Client: How does a nanobody grip a site that mixes charged and greasy side chains on helices with a loop offering little but backbone? The target is small ribosomal subunit protein bS20 from Actinomycetota.

Target sequence: MPSCSTCVTFSWFRTITSKRSFKVPAPSKRDKQSARTHELNKPVRTRLRNISKNFYKAIESGDTERATQLRDDAQKAYDKAASKGIIHPNKASRKTSRLDKALAGTGSEA

Starting nanobody, numbered sequentially along the chain: QVQLQESGGGLVQPGGSLRLSCAASGDFSKLIAVGWYRQAPGHQRELVAVKRSVYPDRYTESVKGRFTISRDNARKMVYLQMNSLKPEDTAVYYCNARRFSYDDGHPTYYDYWGQGTQVTVSS

Predicted starting complex, target first:
């Protein structure tokens, strides 16, 4: 069904004249594209999670030099993902701010 | 775990100098911040100085230019050099250290405190 989704739904009913059948419409183009987009973005989201995890583990072990490098890497990855629309720019900013707070030792009380 | 022990307090005349020391045992390399707090009788404990791993040292306004915090990782020591002491600096001084932990995606901070050392500035 390569036609536009609106035309397909309405036209299809108008052209069936001899006998009414119960056809379930195929998933919309938007539904298929949404699923494809989610699958393509999953490796990026996993990479973002791993970079941030490694950063916090470096902080936990006291390796501030590595943590500083990982903070910069994470910010670049967040900003790139935001520019691609994979994450919202506000989420990228919030995550970078949390990394900076951890480096500064100014987080929420345990 | 980290244990902290202060030393170097005492009685000093106004205008004098004193150096506080804080010996740490345990996982010193995991401390993301070290600092000094003080508490005078009838007052709340207040920040004096904090040294953070990747940020400039921070001092309360009343001690800027007079006090200097330093950290010796090899000796596991934190110091507070106090110059030009005033009677208002009279207090119990506490060493503080903060460790970071990452639990299931949640950063958690742990503070460790020494027992304190008395500084008295009087004529």
């Amino acid at each position: 069904m390569p036609s536009c989704s609106t035309c397909v739904t309405f036209s299809w009913f108008r052209t069936i004249t001899s006998k009414r059948s119960f056809k379930v419409p195929a998933p919309s183009k938007r539904d298929k594209q949404s699923a494809r987009t989610h699958e393509l973005n999953k490796p990026v989201r996993t990479r973002l999670r791993n970079i941030s995890k490694n950063f916090y583990k470096a902080i936990e072990s006291g390796d501030t030099e590595r943590a500083t490098q990982l903070r910069d890497d994470a910010q670049k990855a967040y900003d790139k993902a935001a520019s691609k629309g994979i994450i919202h720019p506000n989420k990228a900013s919030r995550k970078t701010s949390r990394l900076d707070k951890a480096l500064a030792g100014t987080g929420s009380e345990a | 775990q980290v244990q902290l022990q202060e030393s170097g307090g005492g009685l000093v005349q106004p205008g004098g100098s004193l150096r506080l020391s804080c010996a740490a045992s345990g996982d010193f390399s995991k401390l993301i911040a070290v600092g000094w707090y003080r508490q005078a009788p009838g007052h709340q404990r207040e920040l004096v100085a904090v040294k953070r791993s990747v940020y400039p040292d921070r001092y309360t306004e009343s001690v800027k230019g007079r006090f200097t915090i330093s950290r010796d990782n090899a000796r596991k020591m934190v110091y507070l050099q106090m110059n030009s002491l005033k009677p208002e600096d009279t207090a119990v001084y506490y060493c503080n250290a903060r460790r970071f932990s990452y639990d299931d995606g949640h950063p958690t901070y742990y503070d460790y405190w020494g027992q304190g050392t008395q500084v008295t500035v009087s004529s």

Consultant: It has to match charges, cover nonpolar patches and find partners for exposed backbone, all at once. The structures and outcomes here are computed, so better or worse reflects a prediction and never a measured affinity.

Client: Take F100→W + Y109→S. In the binder's CDR3, F100 rests against target Y56, I59 and E60, and Y109 against target G105 and G107.

Consultant: Predicted affinity is lower, and the starting design remains the parent. No reliable pose emerges. Tryptophan may crowd the helix, or serine may leave the glycines uncovered.

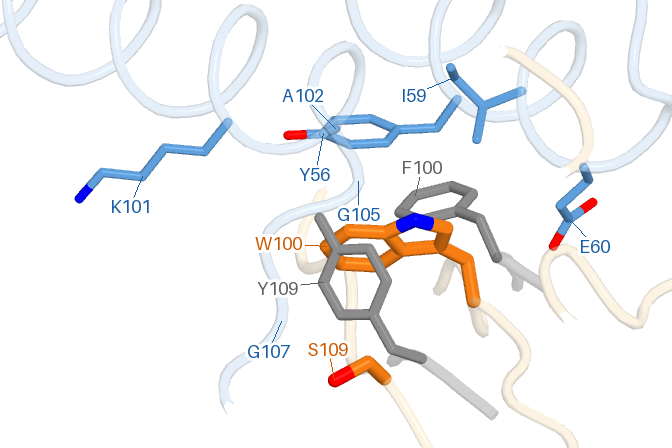
F100→W + Y109→S near target Y56, I59, E60, G105 and G107, with old side chains gray, new ones orange and target residues blue. In every panel, a dashed line is a polar contact in that particular model; only those that persist from model to model count as bonds in the text.

Client: What about S101→R + Y109→W? Binder S101 hydrogen-bonds to target E60, and Y109 lies on those glycines.

Consultant: This design is predicted to bind more tightly and becomes the parent. R101 forms a salt bridge with E60, while W109 covers target A102 as well as the glycines. Binder R99 gains a hydrogen bond to E60's backbone, though K30 leaves target S61. Charge pairing and a broader ring on exposed backbone are both plausible contributors.

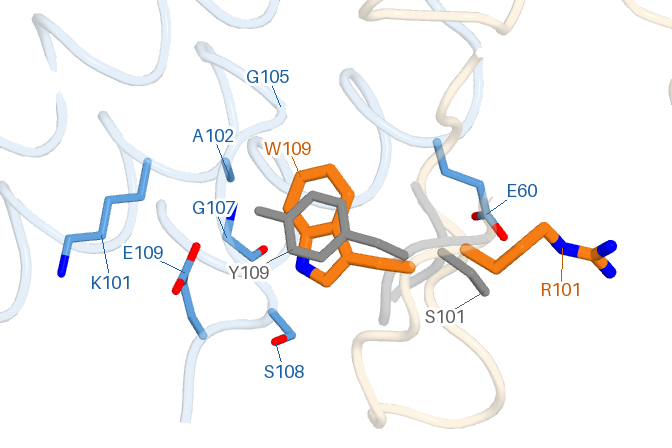
S101→R + Y109→W with target E60, A102, G105 and G107.

Client: And Y102→W? This CDR3 tyrosine touches target K53, Y56 and K57, and its backbone hydrogen-bonds to E60.

Consultant: Predicted affinity is about the same, so the parent stays. Tryptophan keeps Y56 and the backbone bond but loses the lysines. Binder R101's salt bridge goes, and K30 returns to target S61. Either ring seems adequate against Y56.

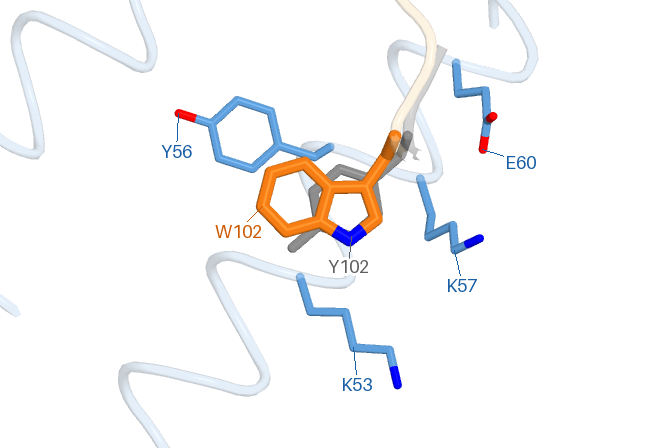
Y102→W beside target K53, Y56, K57 and E60.

Client: In CDR1, binder S29 only grazes target G62. What does S29→R do?

Consultant: It leaves predicted binding essentially unchanged and is not kept. Arginine merely brushes target S61 and G62. Binder K30 regains S61, while Y55 loses target L103. Position 29 probably lies too far out for arginine to find a partner.

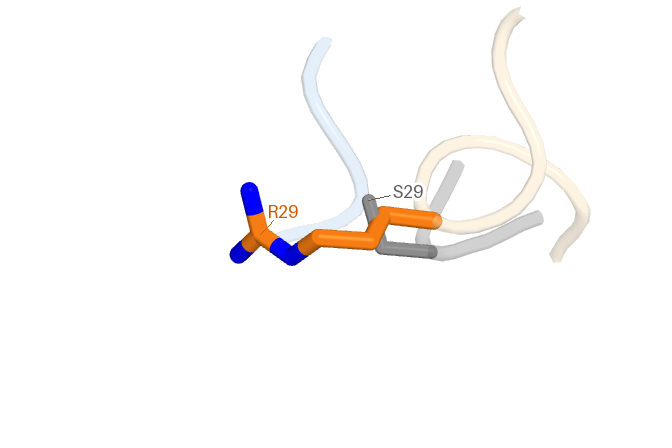
S29→R, with no target residue near enough to be drawn.

Client: Consider Y55→R + F100→L + T108→S. In CDR2, Y55 hydrogen-bonds to the backbone of target D100 and touches L103 and A104. In CDR3, F100 meets target Y56, I59 and E60, while T108 has no steady partner.

Consultant: Together they are predicted to boost binding greatly, giving a new parent. R55 keeps the backbone bond and A104, and adds a salt bridge to D100. L100 sits against Y56 and I59, and binder S108 remains unengaged. An unfavorable approach of binder D103 to target E60 also disappears. Better charge matching and a compact hydrophobic fit could both help, but no mutation can be credited alone.

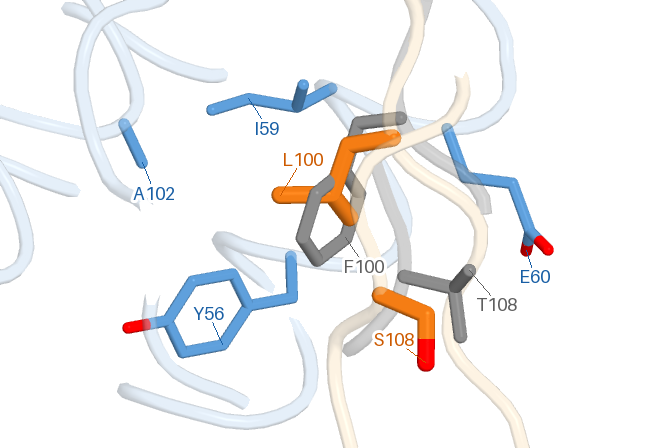
F100→L + T108→S with target Y56, I59, E60 and A102.

Client: How does S53→T + R55→K + R98→L fare? Binder S53 touches target T64, R55 pairs with target D100 and touches A104, and R98 in CDR3 hydrogen-bonds to the backbone of target G105.

Consultant: Predicted affinity is far lower, with no dependable pose, and the parent stands. Leucine's side chain cannot donate a hydrogen bond, lysine lacks arginine's bonding geometry, and threonine adds bulk. Any of these might be responsible.

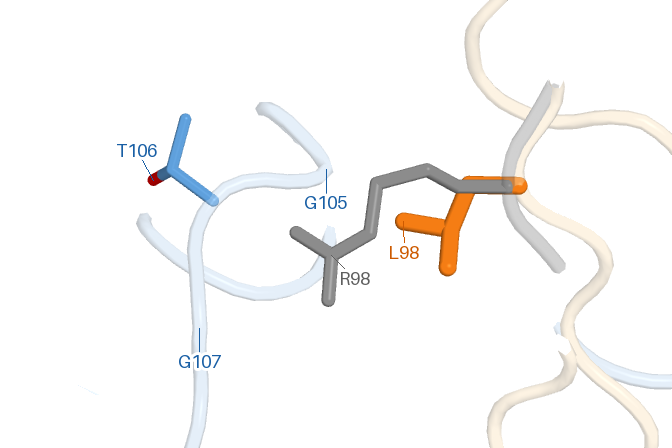
R98→L laid onto the parent's pose, near target G105, T106 and G107.

Client: Then I32→Y + Y102→E? In CDR1, I32 nestles against target I59 and L103. Binder Y102 lies along target K53, Y56 and K57, with its backbone bonded to E60.

Consultant: The design is predicted to bind much more weakly and is dropped. Its placement is too uncertain to read contacts. Tyrosine may be too large at 32, and glutamate, despite the nearby lysines, removes a ring from Y56 and brings negative charge near E60.

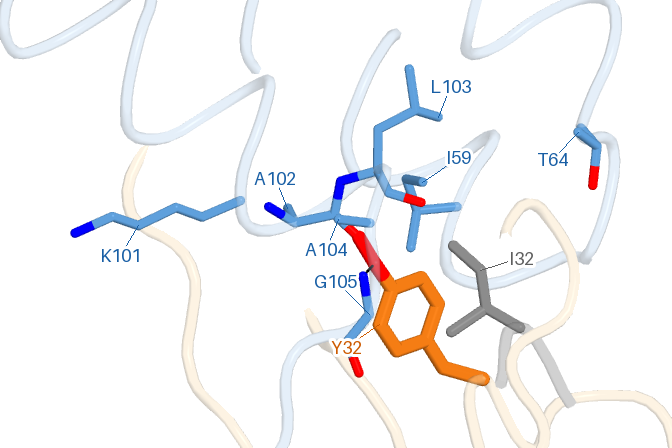
I32→Y with target I59, T64 and L103.

Client: What happens with R98→N + P107→L? Binder R98 bonds to target G105's backbone, and P107 in CDR3 leans on target Y56.

Consultant: This pair is predicted to diminish binding sharply, so neither is kept. There is no trustworthy pose. Asparagine may be too short to reach G105, and losing proline may loosen CDR3.

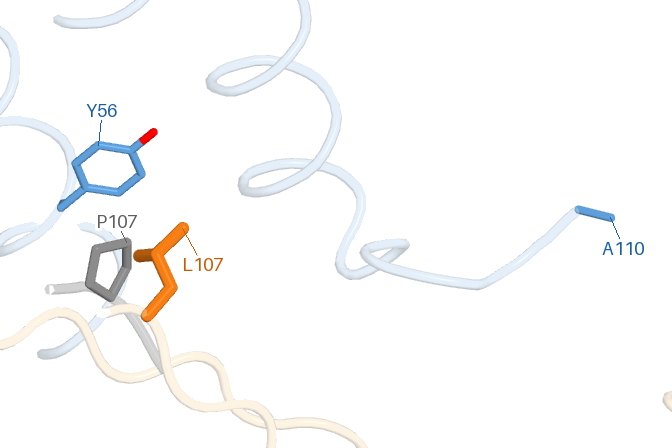
P107→L near target Y56 and A110.

Client: R52→D reverses a charge in CDR2, where the arginine touches target A104. Does that matter?

Consultant: Predicted affinity hardly moves, and the parent is retained. Aspartate still touches A104, and binder V54 joins it there. Binder R55 loses its backbone bond to target D100, and D103 again approaches target E60. The contact at 52 apparently does not depend on charge.

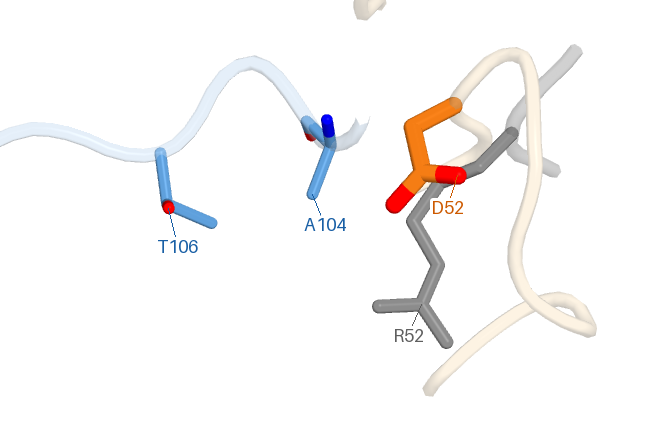
R52→D beside target A104 and T106.

Client: How about I32→Y + L100→D + R101→G? Binder I32 touches target I59 and L103, L100 touches Y56 and I59, and R101 by now only skims E60.

Consultant: Much weaker binding is predicted, without a credible pose, so the parent holds. Aspartate would put a charge on a nonpolar patch beside acidic E60, and glycine may make CDR3 floppy. Tyrosine at 32 is again suspect, but it never appears alone.

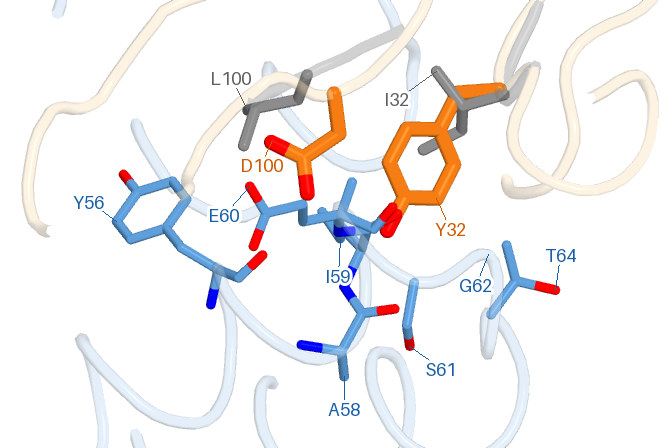
I32→Y + L100→D laid onto the parent's pose, with target Y56, I59, E60 and T64.

Client: And S29→D + R55→N + P107→L? Binder S29 grazes target G62, R55 engages D100 and A104, and P107 rests on Y56.

Consultant: Predicted affinity falls a long way, and the design is set aside. No pose is convincing. Asparagine cannot form a salt bridge with D100, and the proline's rigidity is lost too, so the cause remains unresolved.

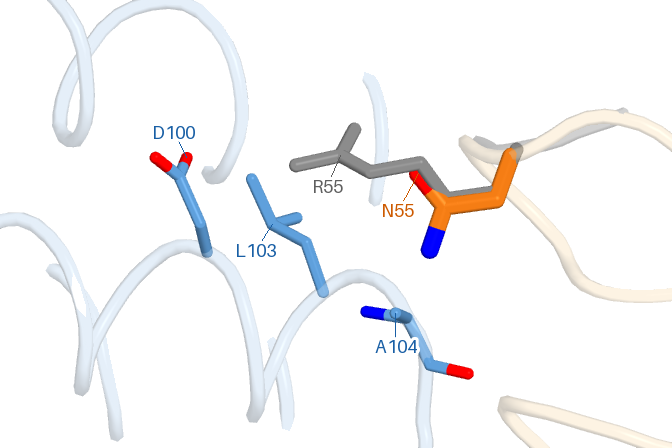
R55→N laid onto the parent's pose, near target D100, L103 and A104.

Client: I32→V trims a single carbon from the binder side chain touching target I59 and L103. What follows?

Consultant: It is predicted to bind far more weakly, and isoleucine stays. The pose shifts, putting valine against I59 and E60. Binder S53 and V54 move onto target I59, while R52 leaves A104, S53 leaves T64, and R55 loses its bond to D100's backbone. This lone mutation suggests that isoleucine's exact shape helps seat the neighboring CDR2.

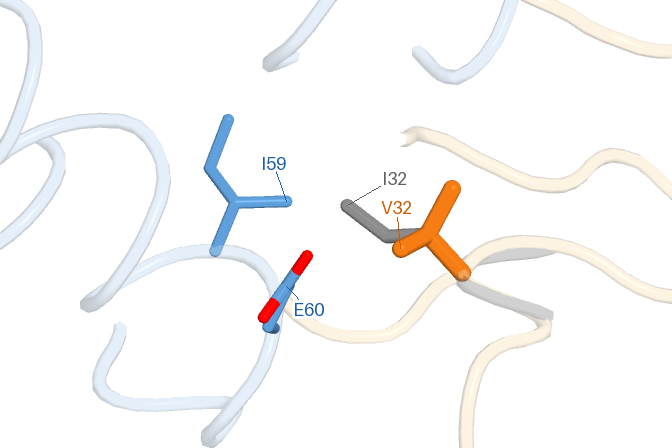
I32→V with the old binder laid onto the new pose, beside target I59 and E60.

Client: Next door, binder A33 scarcely reaches target G105. What of A33→V?

Consultant: Predicted affinity is higher, and this becomes the parent. Valine settles against G105, probably filling space that alanine leaves empty. Binder W109 gains a backbone-to-backbone hydrogen bond with target A110, which binder Y110 now touches too. The gain comes despite binder D111 nearing the like-charged target E109.

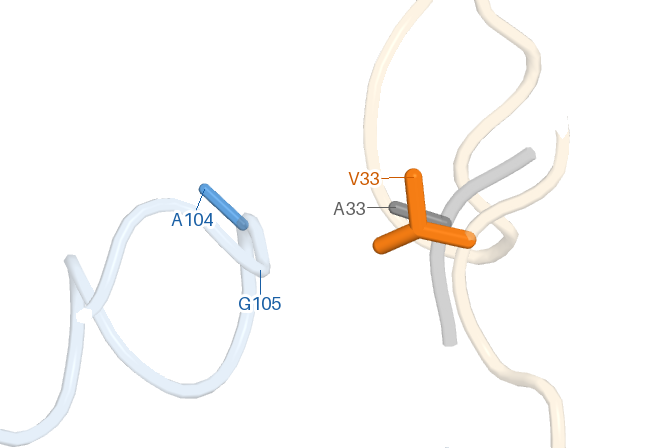
A33→V with target A104 and G105.

Client: Binder R101 makes only glancing contact with target E60. How does R101→N compare?

Consultant: It is predicted to diminish binding, so arginine is kept. Asparagine's contact is just as faint, but binder R99 loses its bond to E60's backbone and D111 stops touching target E109. Arginine may help through longer-range attraction or by supporting the loop's shape.

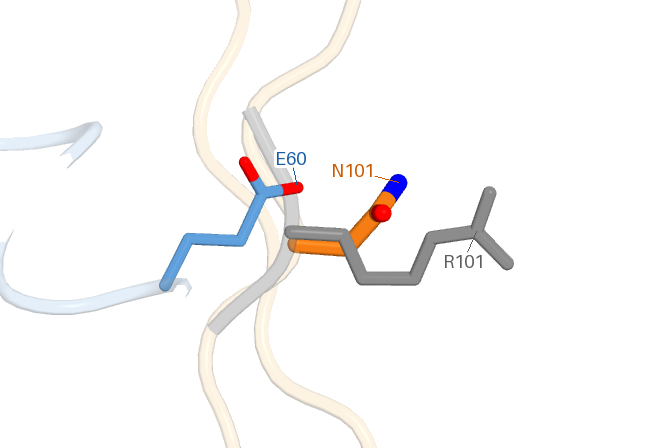
R101→N beside target E60.

Client: What about I32→E + R99→K + P107→E? Binder I32 now touches target I59 and T64, R99 in CDR3 bonds to E60's backbone, and P107 sits on Y56.

Consultant: The predicted affinity is much lower, no pose is reliable, and the parent carries on. Both glutamates put charge where nonpolar side chains meet the target, which is probably costly, and lysine may not reproduce arginine's hydrogen bond.

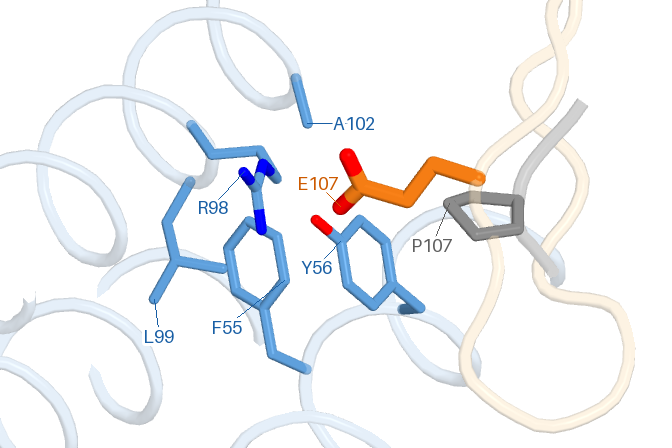
P107→E laid onto the parent's pose, near target F55, Y56 and A102.

Client: And V33→I, where the binder's valine rests on target G105?

Consultant: This design is predicted to bind more weakly, so valine remains. Isoleucine still touches G105, binder I32 picks up target G62, and D111 loses contact with target E109. Those changes explain little, though valine's edge over both alanine and isoleucine suggests a space of limited size.

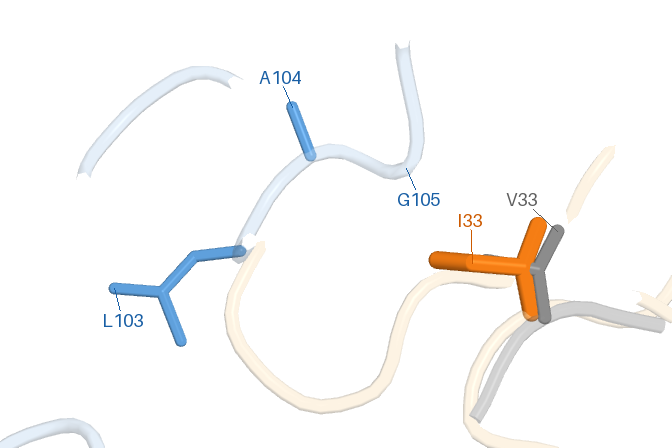
V33→I with target L103, A104 and G105.

Client: Which design is best overall?

Consultant: The one carrying A33→V + Y55→R + F100→L + S101→R + T108→S + Y109→W. Its predicted affinity is far higher than the start's, although confidence in the modelled interface is only moderate.

Final sequence: QVQLQESGGGLVQPGGSLRLSCAASGDFSKLIVVGWYRQAPGHQRELVAVKRSVRPDRYTESVKGRFTISRDNARKMVYLQMNSLKPEDTAVYYCNARRLRYDDGHPSWYDYWGQGTQVTVSS

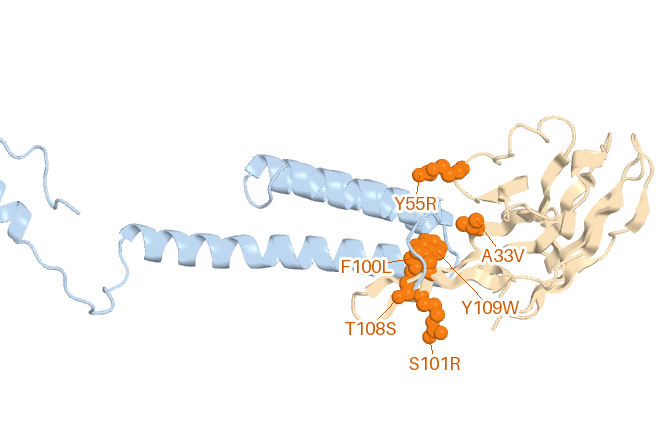
The final complex, with the target pale blue, the binder pale orange and side chains that differ from the start as orange spheres.

Client: So what does this target want from a binder?

Consultant: Around target Y56 and I59, the predictions favor nonpolar shape matching: isoleucine at binder 32, leucine at 100, an aromatic ring at 102 and proline at 107. Against the glycine-rich loop, they favor valine at 33 and a broad tryptophan at 109. Arginines at binder 55, 98 and 99 bond to the backbone of target D100, G105 and E60, respectively, and arginine at 101 adds positive charge near E60. The salt bridges seen along the way do not persist in the final model. Positions 29 and 52 tolerate the single mutations tried.

The predictions argue against shrinking 32, going beyond valine at 33 or swapping 101 for asparagine. They also disfavor acids on the nonpolar patch, tyrosine at 32, and replacing P107 or the backbone-binding arginines. Those warnings, like the preferences at 55, 100 and 109, rest on combined mutations and are less certain.